Changing a minibinder against acyl carrier protein, residue by residue

The most distinctive residue at this site was a serine, the one on which acyl carrier proteins carry their phosphopantetheine arm. The target was an acyl carrier protein from Alphaproteobacteria, and the binder was an 81-residue helical miniprotein. Nothing was measured in the lab: all structures and binding effects were computed.

Target: MSCNCIIEFNAAAYIRDRLCATVKHCLGIRVSEVKLGHRLIEDLHCDSIDHVEIAMAIEDRFGIAITDDEAARCSTVADYADLIGDKLKAAFPAAGGAQCAAS

Starting binder: SEEEIQYLLELFEDVLQGRDVLEPLRRFFKKHREIAGPVLGKMKELRDRFREVPEGEKPRAIREHKAELRVHISEVERRNQ

Backbone model:
């Protein structure tokens, strides 16, 4: 199966599912589930150690670079989902442009 | 280095006290990527144990957990040589 509709529609779902799994893995048994609407501090009780681990795991999982300012502005899991989407669009604009990486 | 270890221990204490040190902690581990996994893992373990420490024992636990983290960092650095 290969479908442009899957890529377009599932990009958000792909990011959501993988991001939530990544955060769940970092937090382990402290949380039963991770959802986009969850706030890192108020709902998931993340401290700076957790946030560093999550940000590094996201960078590794999605192959993106997150700046310190970007990490500091992400208050919810959804904020990270939006950031990941923006980073991937910039890195792979061939889905909407001509700059797809050859490697 | 001993100075960088002491700096990380101070950041760790700040985390245990509920302070936001996201930026300096991220900067530290981006600079020291090779040890990040083991050291972050130990910091999480110690932080989780600290959260169950009774309030009256927390100052002592901070000192003990910093000492335990220092030993762990030294061992990780030795293995990487």
């Amino acid at each position: 199966m290969s479908c442009n509709c899957i890529i377009e529609f599932n990009a958000a779902a792909y990011i959501r599912d993988r991001l939530c799994a990544t955060v769940k893995h970092c937090l382990g048994i402290r949380v039963s589930e991770v959802k986009l609407g969850h706030r890192l501090i108020e709902d998931l009780h993340c401290d700076s150690i957790d946030h560093v681990e999550i940000a590094m795991a996201i960078e590794d999982r999605f192959g993106i670079a997150i700046t310190d300012d970007e990490a500091a502005r992400c208050s919810t899991v959804a904020d990270y989902a939006d950031l990941i989407g923006d980073k991937l669009k910039a890195a792979f604009p061939a889905a909407g442009g001509a700059q797809c990486a050859a490697s | 280095s001993e100075e960088e270890i002491q700096y990380l221990l101070e950041l760790f204490e700040d985390v245990l006290q509920g302070r936001d040190v996201l930026e300096p902690l991220r900067r530290f581990f981006k600079k020291h990527r090779e040890i990040a996994g083991p050291v972050l893992g130990k910091m999480k373990e110690l932080r989780d144990r600290f959260r169950e420490v009774p309030e009256g024992e927390k100052p002592r636990a901070i000192r003990e957990h910093k000492a335990e983290l220092r030993v762990h960092i030294s061992e990780v650095e030795r293995r990487n040589q």

Each trial was built on the best design so far, called the reference, and compared with it.

1. R27H/R47Y changed two binder arginines: R27 grazed target D68, while R47 formed salt bridges with target D47 and D50. The result was expected to be a far weaker binder. H27 stayed marginal, and Y47 lay against target D47 and I49. Binder K44 picked up the salt bridges, but binder D20 and V21 lost their hydrogen bonds to target S48. Removing a positive charge beside two acids probably contributed.

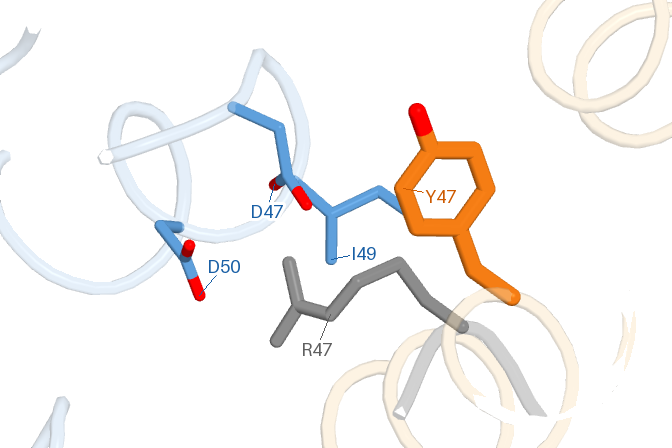
R47Y near target D47, I49 and D50, with the old side chain gray, the new one orange and target residues blue. The close-ups each come from a single predicted structure, whose polar contacts are dashed; some don't hold up in repeat predictions, and the text doesn't count them.

2. E23D/F29M replaced a glutamate lying against the like-charged target D68 and a phenylalanine resting on target V52 and M56. This was expected to be a stronger binder and became the reference. D23 hardly reached D68, while M29 kept both hydrophobic contacts. The shorter acid may have eased repulsion, or flexible methionine may have fitted better; the trial did not separate them.

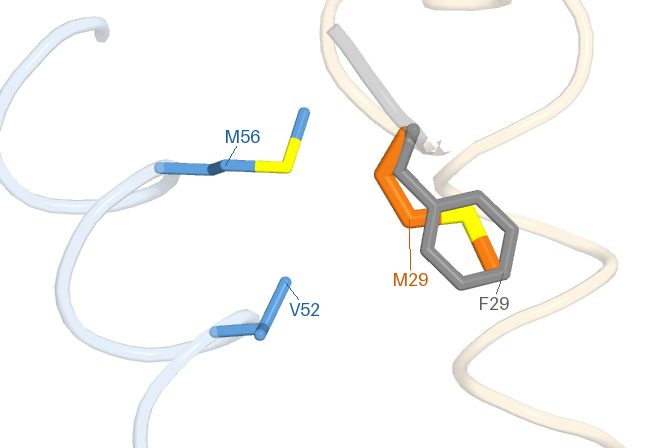
F29M beside target V52 and M56.

3. K44S/R47Y altered two basic residues in the binder's third helix. K44 had touched target I49, paired with E53 and hydrogen-bonded to the C26 backbone, while R47 had paired with target D47 and D50. A much weaker binder was predicted. No reliable binding pose emerged, so there were no new contacts to read, though losing charge opposite this acidic patch was a plausible cause.

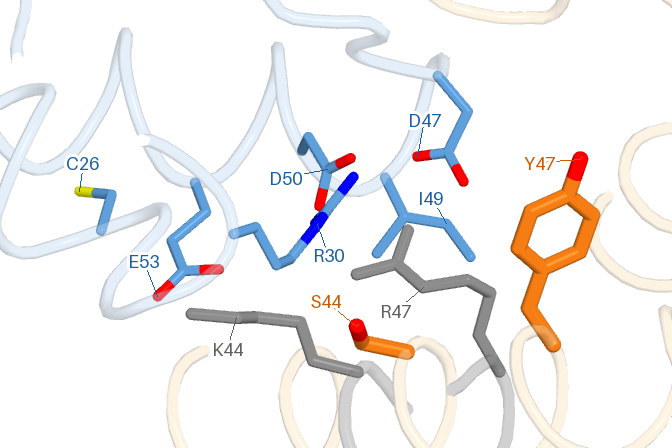
R47Y and K44S with target C26, D47, I49, D50 and E53.

4. In R33Q/R47P, the binder's R33 had lain on target M56 and bridged to E59 and D60, while R47 had engaged target D47 and D50. The variant was expected to bind far more weakly, and it could not be placed on the target with confidence. Neither replacement could form salt bridges, and proline may also have distorted the helix.

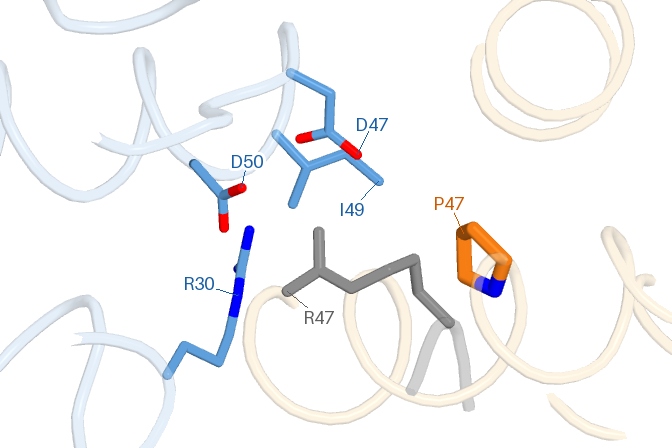
R47P near target R30, D47, I49 and D50.

5. D23K reversed the charge of a binder residue that only brushed target D68. Predicted binding was about the same, so the reference stayed. K23 leaned on target D68 and paired with D69, and binder L22 reached target A72. The added contacts brought no clear benefit, perhaps because surface salt bridges must compete with water.

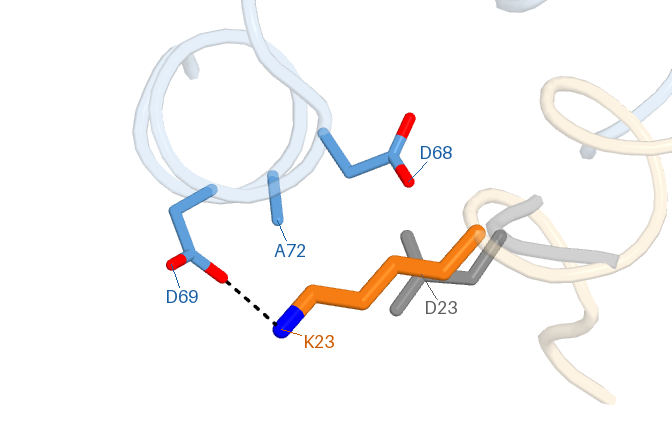
D23K with target D68, D69 and A72.

6. M29R/L40H exchanged binder M29, which sat on target V52 and M56, and L40, which sat on target V52 and E53. The pair was expected to make a weaker binder. R29 retained M56, and H40 touched target I49 and hydrogen-bonded to E53, but neither reached V52. Polar groups probably made poor cover for this hydrophobic patch.

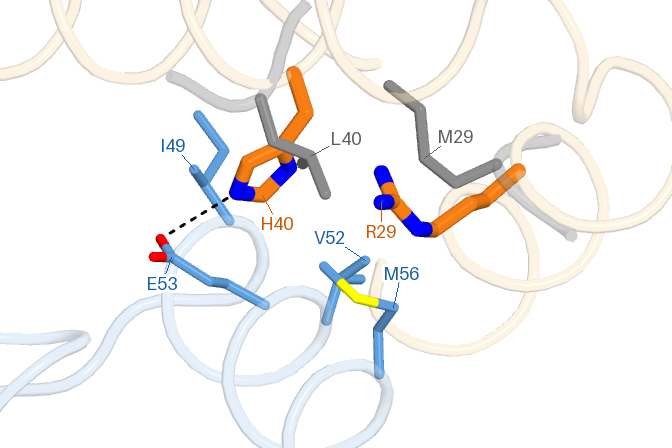
L40H and M29R around target I49, V52, E53 and M56.

7. D23R/L25W changed the binder aspartate near target D68 and a leucine nestled among target S48, I49 and V52. The prediction was for a far weaker binder. R23 paired with target D69, but W25 kept only V52, and binder D20 lost its hydrogen bond to S48. Since a positive charge at 23 had been tolerated, the bulky tryptophan was the likelier cause.

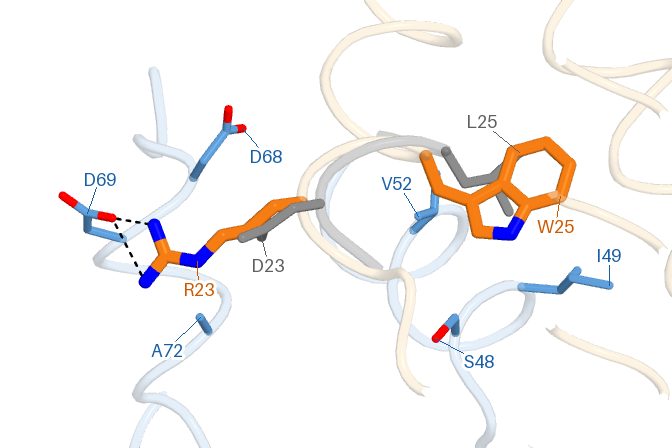
L25W and D23R with target S48, I49, V52, D68 and D69.

8. R27K/L40Y replaced binder R27, which in this reference paired with target D68, and L40, which contacted target V52 and E53. This design was expected to be a much weaker binder. K27 preserved the salt bridge and Y40 met target I49 and V52, but binder M29 came off V52 and R33 off target M56. The larger ring may have displaced its neighbors.

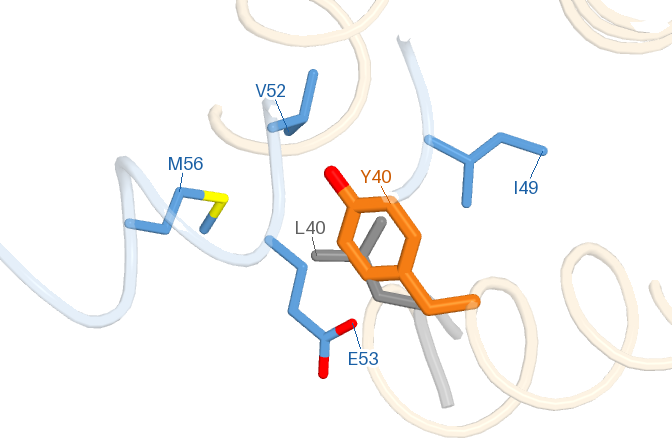
L40Y among target I49, V52, E53 and M56.

9. L25I/R26A changed the leucine on target S48, I49 and V52, together with binder R26, which touched target V52, I66 and A71 and bridged to E59 and D68. Expected binding was far weaker. I25 held only V52, and A26 scarcely reached the target. Both positions lost packing, so either could have been responsible.

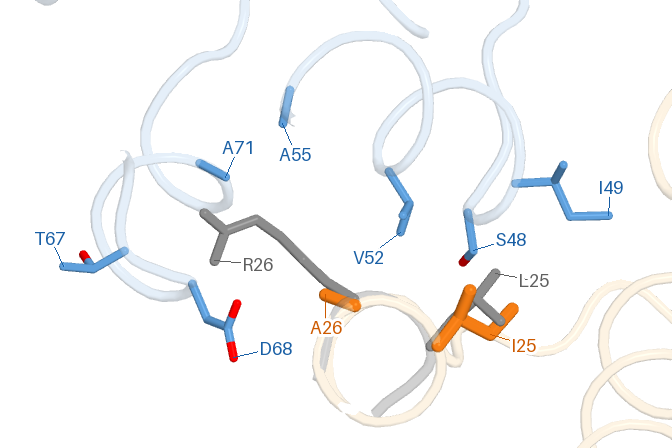
R26A and L25I with target S48, I49, V52, D68 and A71.

10. F12N/L25R replaced two binder residues that touched target I49, with L25 also meeting S48 and V52. A far weaker binder was expected, and modelling gave no dependable pose. Polar side chains were presumably ill suited to enclosing the target's isoleucine.

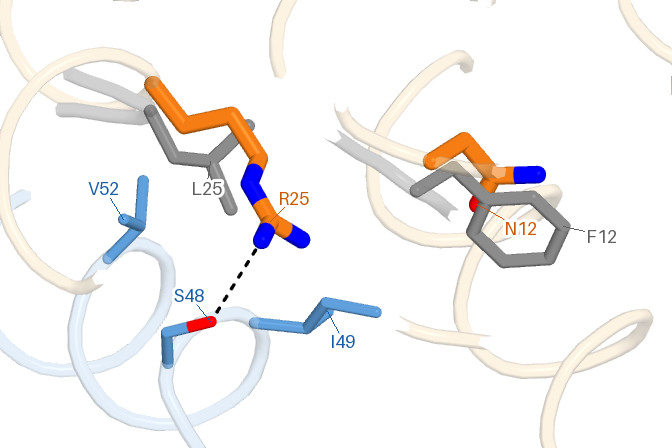
L25R and F12N near target S48, I49 and V52.

11. R26A/R47K changed the binder arginine spanning target V52, E59 and D68 and the one paired with target D47 and D50. The variant was expected to be a much weaker binder. K47 kept both salt bridges, whereas A26 made only glancing contact. As in trial 9, the space left at 26 was a likely cause, though R26A was not tested alone.

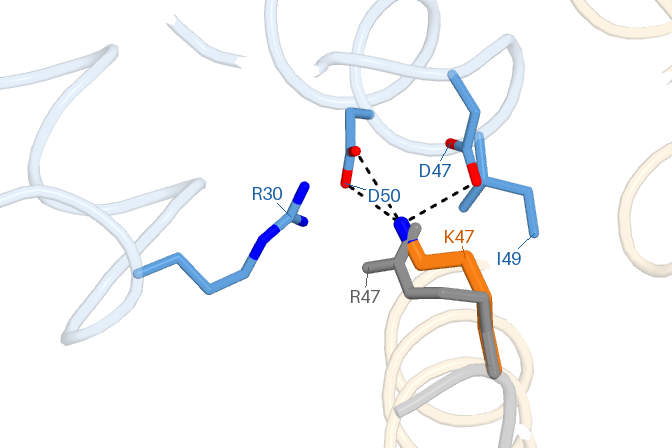
R47K beside target R30, D47, I49 and D50.

12. R26L put leucine in place of that same binder arginine, with its packing against target V52, I66 and A71 and its bridges to E59 and D68. A stronger binder was predicted, and it became the reference. L26 settled against target V52, A55, M56 and D68, while binder L22 gained target A71 and A72. Filling this largely nonpolar spot apparently mattered more than the salt bridges, which would also explain the alanine results.

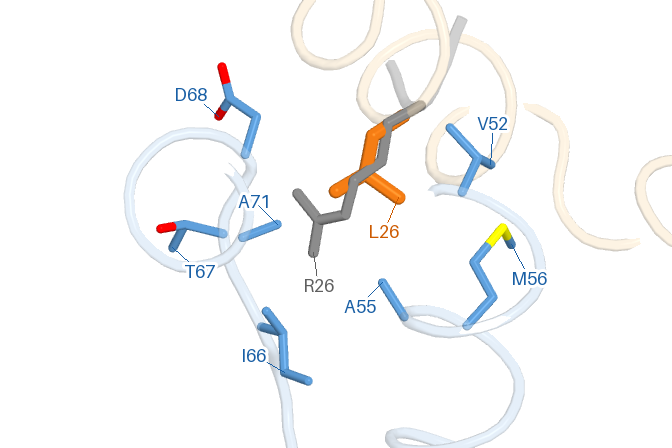
R26L with target V52, A55, M56, I66, D68 and A71.

13. K44G removed the binder side chain that touched target I49, paired with E53 and hydrogen-bonded to the C26 backbone. Expected binding was essentially unchanged, and the reference was kept. G44 only skimmed I49. The lost contacts did not explain this tolerance, which suggested that R47Y had been the costlier change in trial 3.

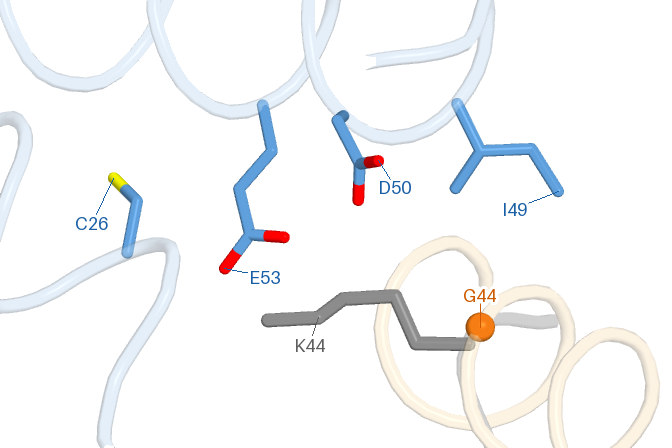
K44G near target C26, I49, D50 and E53.

14. L25Y placed an aromatic ring where the binder's leucine met target S48, I49 and V52. This single change was expected to give a far weaker binder. Y25 touched the same residues, but the hydrogen bond from binder D20 to target S48 disappeared, as it had with tryptophan. The space seemed too tight for a ring.

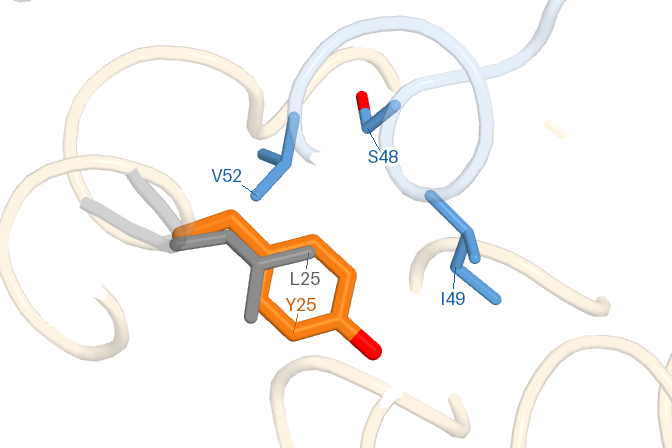
L25Y against target S48, I49 and V52.

15. L22E/D23E changed binder L22, which lay on target H51, A71 and A72, and D23, which sat near target D68 and D69. The outcome was a predicted weaker binder. E22 kept the backbone hydrogen bond to target S48 but left both alanines, while E23 touched A72 and remained close to D68. Lost hydrophobic contact and extra negative charge were both plausible costs.

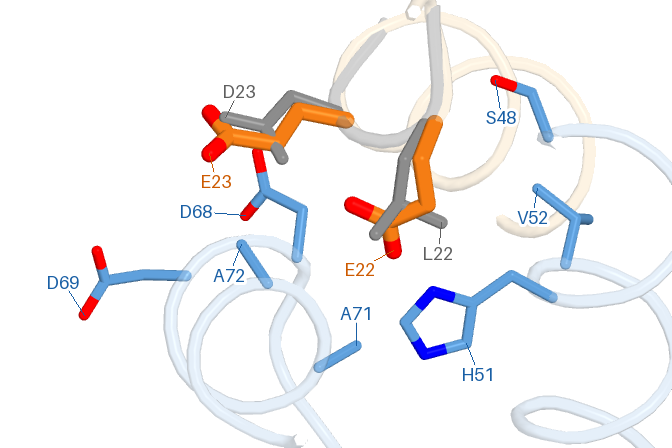
L22E and D23E with target S48, H51, D68, D69, A71 and A72.

16. K30I replaced a binder lysine that paired with target E59 and hydrogen-bonded to the I66 backbone. It was expected to be a weaker binder. I30 made only faint contact with target M56, E59 and I66. Unlike leucine at 26, it apparently offered little packing in return for the lost polar bonds.

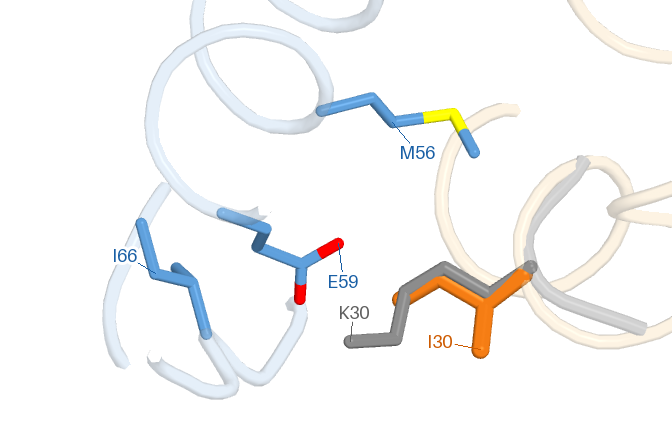
K30I near target M56, E59 and I66.

17. E4D/D23K changed binder E4, which had no consistent target contact, and D23, which faced the like charges of target D68 and D69. This was expected to be a stronger binder and became the reference. D4 still made no steady contact, while K23 lay against target D68, D69 and A72 and formed a salt bridge with D69. D23K had made little difference in trial 5, so it may have become useful once R26 was gone, but a contribution from E4D could not be excluded.

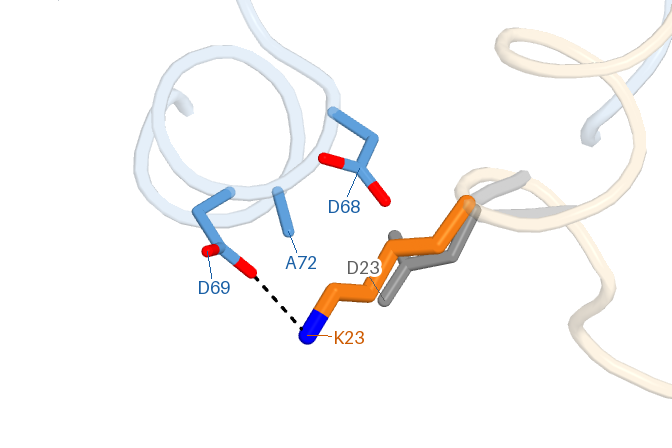
D23K alongside target D68, D69 and A72.

The best design came from trial 17. It carried E4D/E23K/R26L/F29M relative to the start and was expected to be a far stronger binder, with a confidently modelled interface.

Final binder: SEEDIQYLLELFEDVLQGRDVLKPLLRFMKKHREIAGPVLGKMKELRDRFREVPEGEKPRAIREHKAELRVHISEVERRNQ

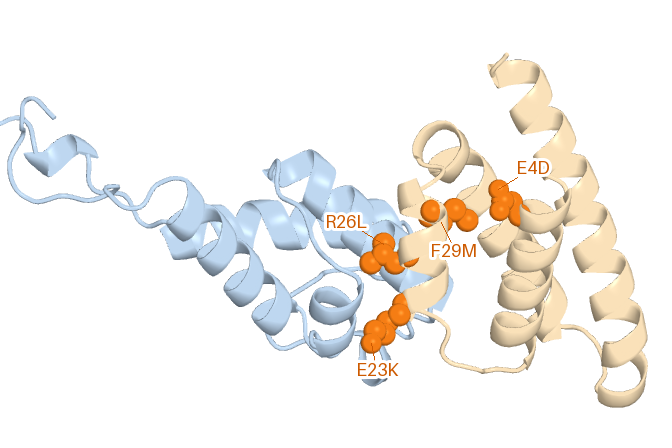
The final complex, with the target pale blue, the binder pale orange and side chains that differ from the start as orange spheres.

Overall, the predictions favored close-fitting aliphatic side chains over the target's I49, V52 and M56: leucine at binder positions 25, 26 and 40, and methionine at 29. Binder F12 added cover on I49, and L22 covered target H51, A71 and A72. Target S48 was held by hydrogen bonds from binder D20 and the backbone of V21 and L22.

Around that center, the predictions favored positive charge facing the target's acids: binder R47 at D47 and D50, K30 and R33 at E59, and R27 and K23 at D68 and D69. Only K30 had its value isolated by a single change, and K44 appeared dispensable. The things to avoid were a large ring at 25 and isoleucine at 30 and, on the evidence of paired changes, rings at 40, alanine at 26, polar residues in the hydrophobic center and loss of the positive charge at 47.